Designing an antibody Fv against a helix-turn-helix transcriptional regulator

The target is a helix-turn-helix transcriptional regulator from Bacillota, possibly a single domain of it: MNIAATIIEIRKQRKMTQEDFAKLFHVTRQTVSNWENEKSYPDIKTLVEISDEFDISLDNPADH

The starting Fv, with heavy (H:) and light (L:) chains each numbered sequentially, is: VH: EVQLLESGGGLVQPGGSLRLSCAASGFTIEDYDMSWVRQAPGKGLEWVSAILTYKGRTYYADSVKGRFTISRDNSKNTLYLQMNSLRAEDTAVYYCARFGPGGGLYFDLWGRGTLVTVSS VL: QSVLTQPPSVSAAPGQKVTISCSGSSSSVIIDAASWYQQLPGTAPKLLIYDVSKRASGIPDRFSGSKSGTSATLGITGLQTGDEADYYCGTLDFIKFSFVFGGGTKLTVL

Folding the sequences together gives this model.
Amino acid sequence: MNIAATIIEIRKQRKMTQEDFAKLFHVTRQTVSNWENEKSYPDIKTLVEISDEFDISLDNPADH
Amino acid sequence: EVQLLESGGGLVQPGGSLRLSCAASGFTIEDYDMSWVRQAPGKGLEWVSAILTYKGRTYYADSVKGRFTISRDNSKNTLYLQMNSLRAEDTAVYYCARFGPGGGLYFDLWGRGTLVTVSS
Amino acid sequence: QSVLTQPPSVSAAPGQKVTISCSGSSSSVIIDAASWYQQLPGTAPKLLIYDVSKRASGIPDRFSGSKSGTSATLGITGLQTGDEADYYCGTLDFIKFSFVFGGGTKLTVL
């Protein structure tokens, strides 16, 4: 699952609008829309924030 | 002029330690995400480690986790790589590299590299 | 080994065009962030292309980048003997939070 599909899946599972997701990461709704439509990708800081908030890193060795 | 200059490479025995330095000039190192990238003789590029501006987060390739530590000293405008428990497969030219501005996922500046040779 | 696959070598005559592919074997790599690096013999890598298609400062427009699906492509037109080098693609694996490089492609200008 690519980054765009991953963002969509997280948002749907949490029943969040694009605006809800955008507020959480301090970006605009249009920015989230651009990520989901593969027009752009989150910067490094935002990727870390998404990972922290939703614990999406399956290979993170923190628990191993 | 904007540049990165690595130093501290050399010959070391297996199990030994070495600290690499990367002096930045022409820009402030604490404003950028930074990385070490290595290249074994005759081989391709291998990403080693990164340190982010965001919360000072550090990341490592699996091949070096637990043995290498990336750090920086902002007062000296310098990036470091502490390498412990060195192995023959760590033999490589080590490059200091800067990520692009604004959290860009590319390396827009590279040093000339410093050679680390791990051999008995 | 590398989740980014490149052909080991490509070649063409001066003045010709080549393409170099970079195929992701995992959907966790961010192809939209693909970057390309030139490494001339005995030198450090140099950024050519970032964000798939944007040229780094000072890079001539005969170097271009594109993507399709999980693959990125570097295009070089008007080949010159000075273009003989190793070429690497790179991007982030967002699950492992690890930057990854392709295995590299040696370009020979015959």
């Amino acid at each position: 699952m690519n980054i765009a599909a991953t963002i969509i899946e997280i948002r749907k599972q949490r029943k969040m609008t694009q605006e809800d997701f955008a507020k959480l990461f301090h970006v605009t709704r249009q920015t989230v829309s651009n990520w989901e439509n593969e027009k752009s990708y989150p910067d490094i800081k935002t990727l870390v924030e998404i990972s922290d908030e939703f614990d999406i890193s399956l290979d993170n060795p923190a628990d191993h | 002029e904007v540049q990165l200059l690595e130093s501290g490479g050399g010959l070391v025995q297996p199990g030994g330690s070495l600290r690499l330095s990367c002096a930045a000039s022409g820009f402030t190192i604490e404003d950028y995400d930074m990385s070490w990238v290595r290249q074994a003789p005759g081989k391709g590029l291998e990403w080693v480690s990164a340190i982010l501006t965001y919360k000072g987060r550090t990341y490592y390739a699996d091949s070096v986790k637990g043995r290498f530590t990336i750090s920086r000293d902002n007062s000296k405008n310098t990036l470091y790589l502490q390498m412990n428990s060195l192995r023959a497969e760590d033999t490589a030219v080590y490059y200091c590299a800067r990520f692009g501005p604004g959290g860009g996922l590319y390396f827009d500046l590279w040093g000339r590299g410093t050679l680390v040779t791990v051999s008995s | 080994q590398s989740v980014l696959t490149q052909p080991p070598s490509v070649s063409a005559a001066p003045g010709q065009k080549v393409t170099i592919s970079c195929s992701g074997s995992s959907s966790s790599v961010i192809i939209d962030a693909a970057s390309w690096y030139q490494q001339l013999p005995g030198t450090a890598p140099k950024l050519l292309i970032y964000d798939v298609s944007k040229r780094a400062s000072g890079i001539p427009d005969r170097f271009s980048g594109s993507k399709s699906g999980t693959s990125a492509t570097l295009g070089i037109t008007g080949l010159q003997t000075g273009d003989e080098a190793d070429y690497y693609c790179g991007t982030l694996d967002f699950i492992k939070f690890s930057f990854v490089f392709g295995g590299g492609t040696k370009l020979t200008v015959l």

All structures and binding effects described here are computed predictions, not experimental findings.

1. With H:Tyr59→Ile in CDR-H2 and H:Gly103→Glu in CDR-H3, the predicted interface is much less stable than that of the parent, here the starting Fv. In the parent, H:Tyr59 grazes target Val48, and H:Gly103 lies just within reach of target Asp43 and Ile44 (unprefixed residues are always the target's). The mutant has no reliable docked structure, so its contacts cannot be read. A carboxylate beside Asp43 may be repelled, but the isoleucine could also be responsible. Neither mutation is kept.

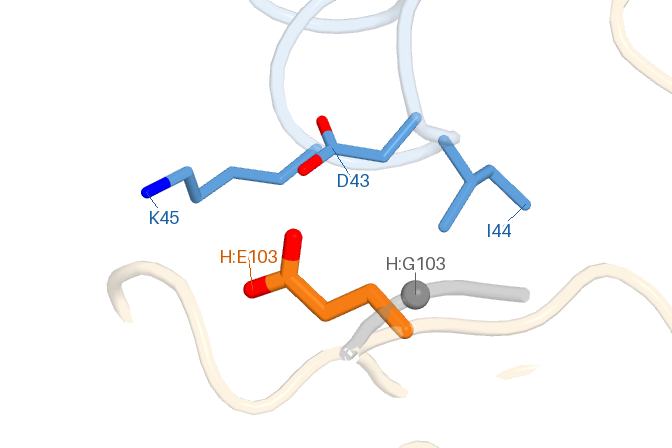
H:Gly103→Glu near target Asp43, Ile44 and Lys45, with the old side chain in gray, the new one in orange and target residues in blue. Dashes in these pictures mark polar contacts in a single prediction; the description keeps to bonds found in a majority of the models.

2. The binder with H:Tyr59→Phe, H:Gly103→Asn and, in CDR-L1, L:Asp32→Leu is predicted to outbind the parent. H:Phe59 packs against Val48, which the tyrosine only brushed, and H:Asn103 settles against Asp43 without bringing a charge. L:Asp32 sat close to the like-charged Glu38, whereas the leucine packs on Glu38, Ser40 and Tyr41. Trading repulsion for packing is a plausible source of the gain, although this mutant cannot divide the credit. All three mutations pass into the new parent.

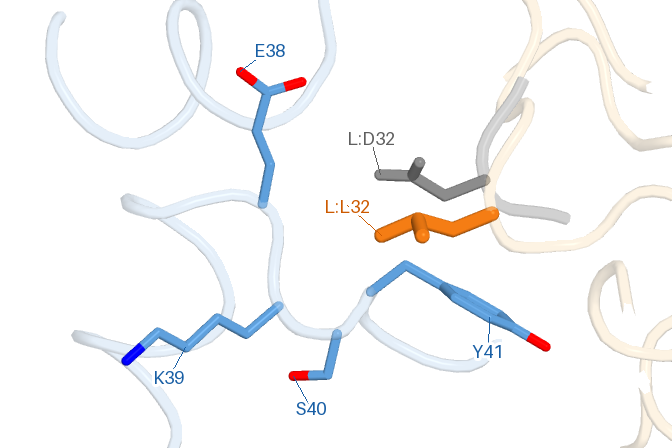
L:Asp32→Leu beside target Glu38, Lys39, Ser40 and Tyr41.

3. Predicted binding after H:Phe107→Leu in CDR-H3 is on par with that of the parent. Neither side chain makes a lasting contact with the target, and a smaller hydrophobic residue seems to serve equally well here. The parent keeps its phenylalanine.

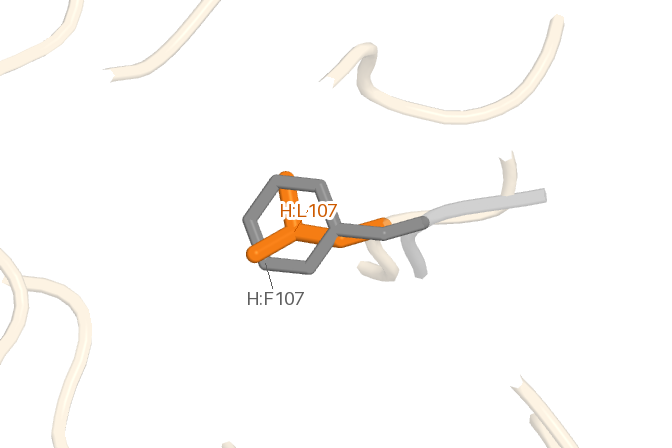
H:Phe107→Leu, with no target residue near enough to be drawn.

4. Next is the reversion H:Phe59→Tyr, and predicted affinity is maintained. Restoring the hydroxyl reduces the packing on Val48 to a glancing touch, at no evident cost. Either aromatic ring is therefore acceptable, which suggests that mutant 2 owes its gain mainly to H:Asn103, L:Leu32 or both. H:Phe59 stays.

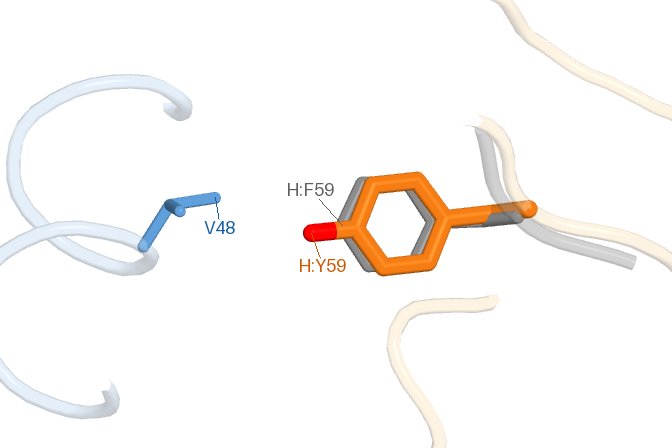
H:Phe59→Tyr next to target Val48.

5. After H:Phe59→Met, L:Leu32→Arg and, in CDR-L3, L:Phe94→Met, the modelled interface is far less stable. All three original side chains pack on the target: H:Phe59 on Val48, L:Leu32 on the loop carrying Glu38, Ser40 and Tyr41, and L:Phe94 on Asn2, Ile3 and Thr6. The mutant cannot be placed on the target with confidence. Flexible methionines may be poor substitutes for rigid rings, and an arginine that looks attractive beside Glu38 also comes near Lys39. The causes cannot be separated, and the parent stands.

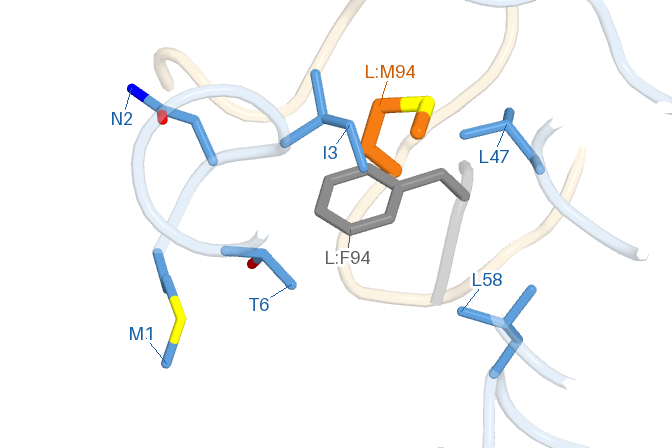
L:Phe94→Met among target Met1, Asn2, Ile3, Thr6, Leu47 and Leu58.

6. The binder with H:Asp33→Asn in CDR-H1 is expected to outbind the parent. The residue only skims Ile44 before and after, but H:Asn103 now packs on Ile44 as well. Because this mutation comes alone, it earns the credit. Asparagine keeps roughly the shape of aspartate without its charge, which probably suits a spot near the nonpolar Ile44 and acidic Asp43 and may let CDR-H3 sit closer. This mutant becomes the parent.

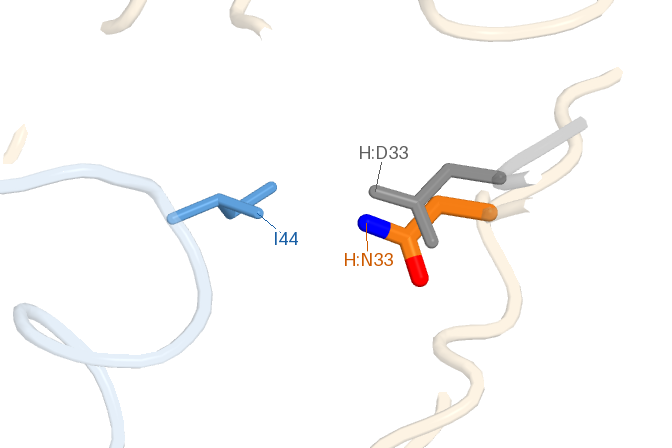
H:Asp33→Asn near target Ile44.

7. Predicted binding after H:Tyr54→Thr in CDR-H2, with L:Phe94→Trp and L:Phe97→Arg in CDR-L3, is much worse than that of the parent. H:Tyr54 lies across Lys45, Val48 and Glu49, while threonine reaches only Lys45. L:Trp94 holds Ile3 and Thr6 and exchanges Asn2 for Leu47 and Ile56. L:Arg97 forms a hydrogen bond to Ser51 and a salt bridge to Asp52, but abandons the phenylalanine's packing on Ile44, Leu47, Val48 and Leu58. H:Phe99 also takes the place of H:Asn103 against Ile44. The likely lesson is that exposed polar bonds, which compete with water, do not repay lost hydrophobic burial. All three mutations are dropped.

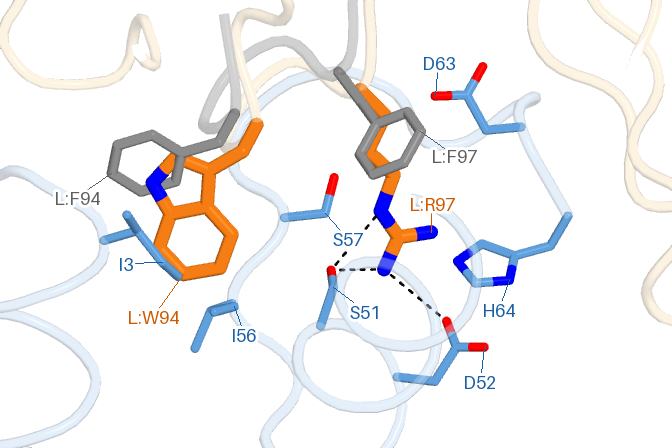
L:Phe94→Trp and L:Phe97→Arg, with target residues including Ile3, Ser51, Asp52 and Ile56.

8. Next is L:Leu92→Asp in CDR-L3, and predicted affinity falls sharply. The leucine makes only marginal contact with Leu47, yet the mutant yields no dependable complex. Aspartate may pay heavily for shedding water in these nonpolar surroundings, or the leucine may support the loop's shape. A residue with little direct contact can still matter, and L:Leu92 remains.

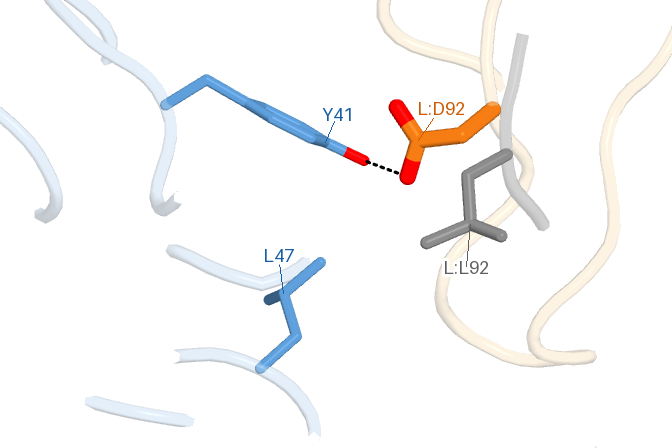
L:Leu92→Asp near target Tyr41 and Leu47.

9. With H:Phe107→Leu, now in the parent carrying H:Asn33, the modelled interface is plausibly as stable as before. Again neither residue engages the target steadily, so the tolerance holds in both backgrounds. The mutation is not adopted.

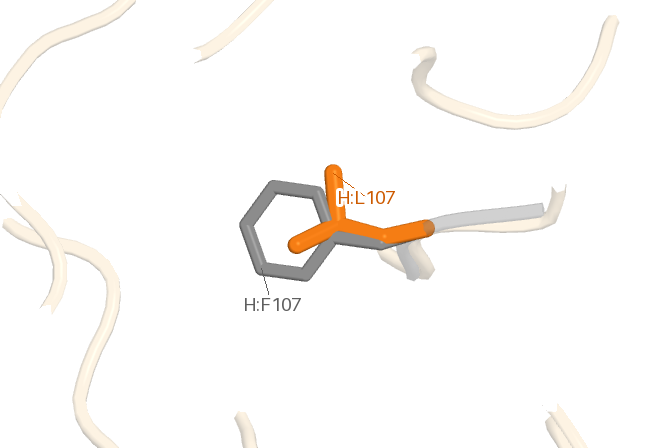
H:Phe107→Leu, with no target residue within drawing range.

10. The binder with L:Phe94→Ile, L:Ile95→Ala and L:Phe97→Asn, all in CDR-L3, is predicted to underperform the parent. L:Ile94 retains Asn2 and Ile3 but loses Thr6. L:Ala95 packs on Asp59, where the isoleucine formed a backbone-to-backbone hydrogen bond. L:Asn97 leaves the hydrophobic patch and merely brushes Ser57. Elsewhere, L:Ser27 lets go of Met1, and H:Phe99 again replaces H:Asn103 on Ile44. As in mutant 7, uncovering the patch is a likely contributor, though it is not isolated. The parent is unchanged.

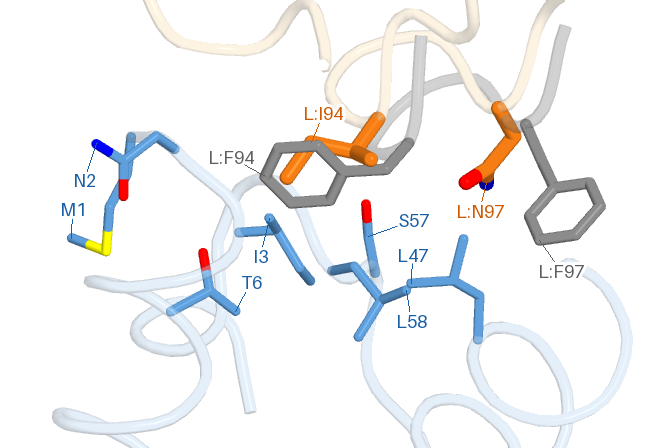
L:Phe94→Ile and L:Phe97→Asn, with target residues including Asn2, Ile3, Thr6, Leu47 and Ser57.

11. Computed binding after H:Asn33→Tyr, with H:Leu52→Phe and H:Arg57→Ser in CDR-H2, is far worse than that of the parent. H:Tyr33 and H:Phe52 both pack on Ile44, while H:Asn103 loses its packing there, so the rings may crowd it out. H:Ser57 has no steady contact, giving up both the arginine's salt bridge to Asp52 and its packing on Val48. Either effect could explain the loss, and none of the mutations is retained.

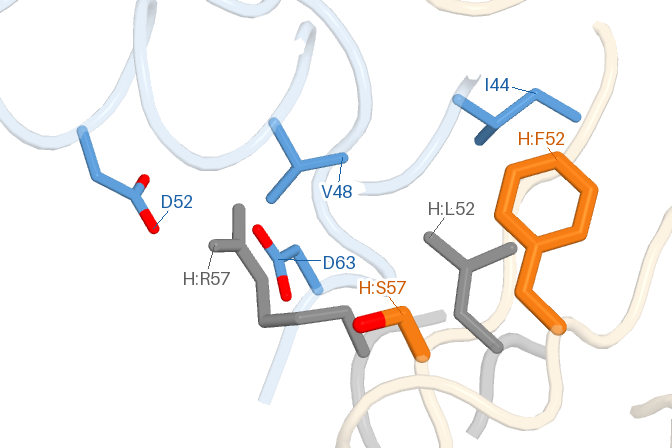
H:Arg57→Ser and H:Leu52→Phe with target Ile44, Val48, Asp52 and Asp63.

12. Next are H:Leu52→Asn and, in CDR-L1, L:Ile30→Val, and predicted affinity drops steeply. The valine still packs on Tyr41, as the isoleucine did. H:Asn52, however, only grazes Ile44 and Val48, where leucine rested firmly on Ile44. A polar amide facing these hydrocarbon side chains is the more obvious suspect, although the shorter valine may also cost something. Both mutations are discarded.

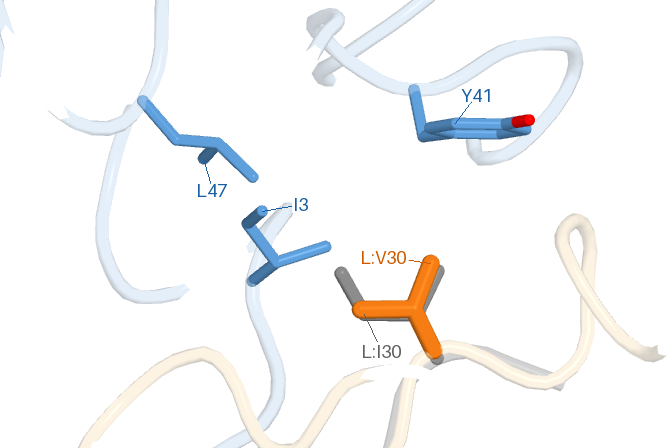
L:Ile30→Val near target Ile3, Tyr41 and Leu47.

13. After H:Gly102→Asn and H:Asn103→Gly in CDR-H3, together with L:Leu32→Asn, the predicted interface is much less stable. H:Asn102 touches Asp43 as lightly as the glycine did. H:Gly103 loses the packing on Asp43 and Ile44 and a backbone-to-backbone hydrogen bond with Ile44, so the asparagine apparently cannot do its job from the neighboring position. L:Asn32 hydrogen-bonds to the Glu38 backbone and keeps Tyr41, but no longer packs on Glu38 or Ser40. This fits the idea that H:Asn103, L:Leu32 or both matter, and the parent is kept.

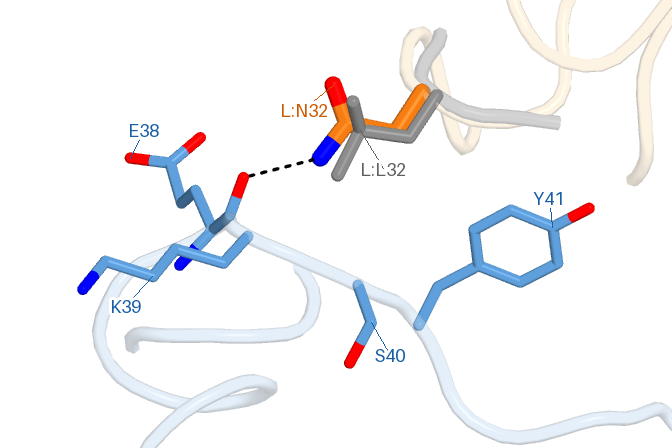
L:Leu32→Asn beside target Glu38, Lys39, Ser40 and Tyr41.

14. The binder with H:Leu52→Trp and L:Leu92→Ser is predicted to fall far short of the parent. The original leucines respectively pack on Ile44 and skim Leu47, and the mutant gives no trustworthy binding arrangement. Tryptophan may be too bulky for the space against Ile44, while serine, like the earlier aspartate, removes a hydrophobic side chain from the base of CDR-L3. Both leucines stay.

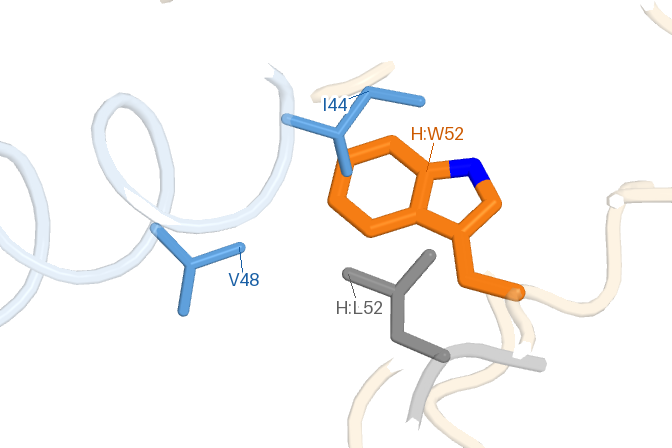
H:Leu52→Trp near target Ile44 and Val48.

15. Predicted binding after H:Gly104→Ser in CDR-H3 and L:Ala34→Leu in CDR-L1 is better than that of the parent. Neither position contacts the target steadily before or after, so direct contacts do not explain the gain. Serine might restrain a glycine-rich loop, and leucine might fill space beneath the binding loops, but both ideas are conjecture. Both mutations are carried forward.

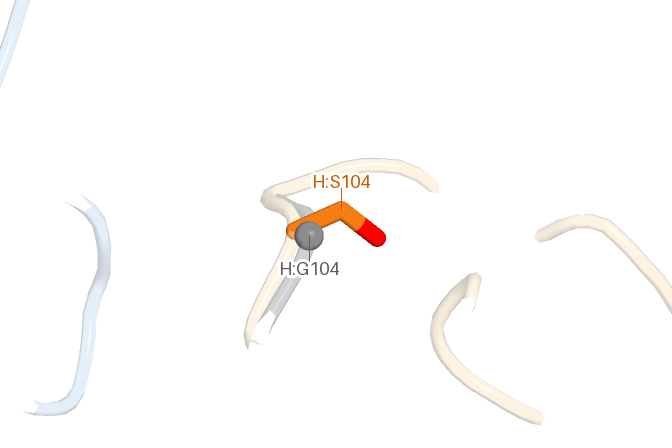
H:Gly104→Ser, with no target residue close enough to appear.

Mutant 15 is the best design overall, with a confidently modelled interface and predicted binding far better than at the start. It carries H:Asp33→Asn, H:Tyr59→Phe, H:Gly103→Asn, H:Gly104→Ser, L:Asp32→Leu and L:Ala34→Leu.

Its sequence is: VH: EVQLLESGGGLVQPGGSLRLSCAASGFTIEDYNMSWVRQAPGKGLEWVSAILTYKGRTFYADSVKGRFTISRDNSKNTLYLQMNSLRAEDTAVYYCARFGPGNSLYFDLWGRGTLVTVSS VL: QSVLTQPPSVSAAPGQKVTISCSGSSSSVIILALSWYQQLPGTAPKLLIYDVSKRASGIPDRFSGSKSGTSATLGITGLQTGDEADYYCGTLDFIKFSFVFGGGTKLTVL

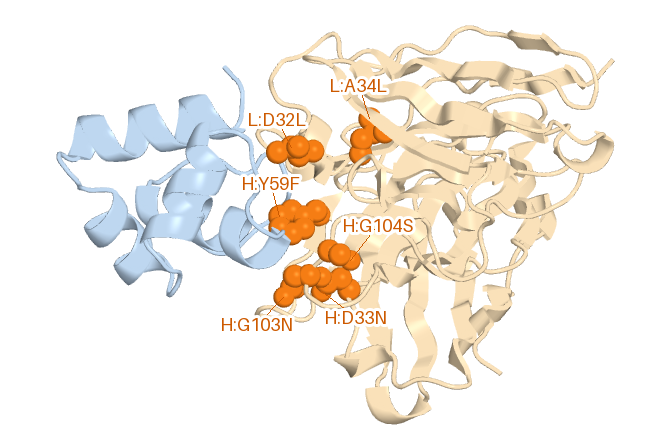
The whole final complex, with the target in pale blue, the binder in pale orange and side chains that differ from the start as orange spheres.

The predictions favor a binder that covers the target's hydrophobic patch of Ile44, Leu47, Val48 and Leu58. L:Phe97 spans this patch, a medium-sized aliphatic residue at H:Leu52 meets Ile44, and the rings of H:Tyr54 and H:Phe59 lie on Val48, with tyrosine an acceptable replacement for the latter. Neutral amides suit H:Asn33 and H:Asn103, near Asp43 and Ile44.

Tyr41 is a second anchor, surrounded by the nonpolar L:Ile30, L:Leu32, L:Ala33 and H:Leu105 and hydrogen-bonded by L:Asp51. L:Phe94 and L:Ser27 hold the target's N-terminus, and H:Arg57 pairs with Asp52. In the final model, H:Tyr60, H:Lys65, L:Lys96 and L:Phe97 also form hydrogen bonds to the Asp59–Asn60 loop. Several of these positions are never varied, and most others change only in combination, so their individual roles are inferred.

The predictions disfavor acidic side chains at H:33 and L:92, and probably at H:103 and L:32, which face Asp43 and Glu38. They also argue against bulky rings crowding Ile44, and against giving up aromatic or leucine packing for polar side chains, even when a new hydrogen bond or salt bridge appears.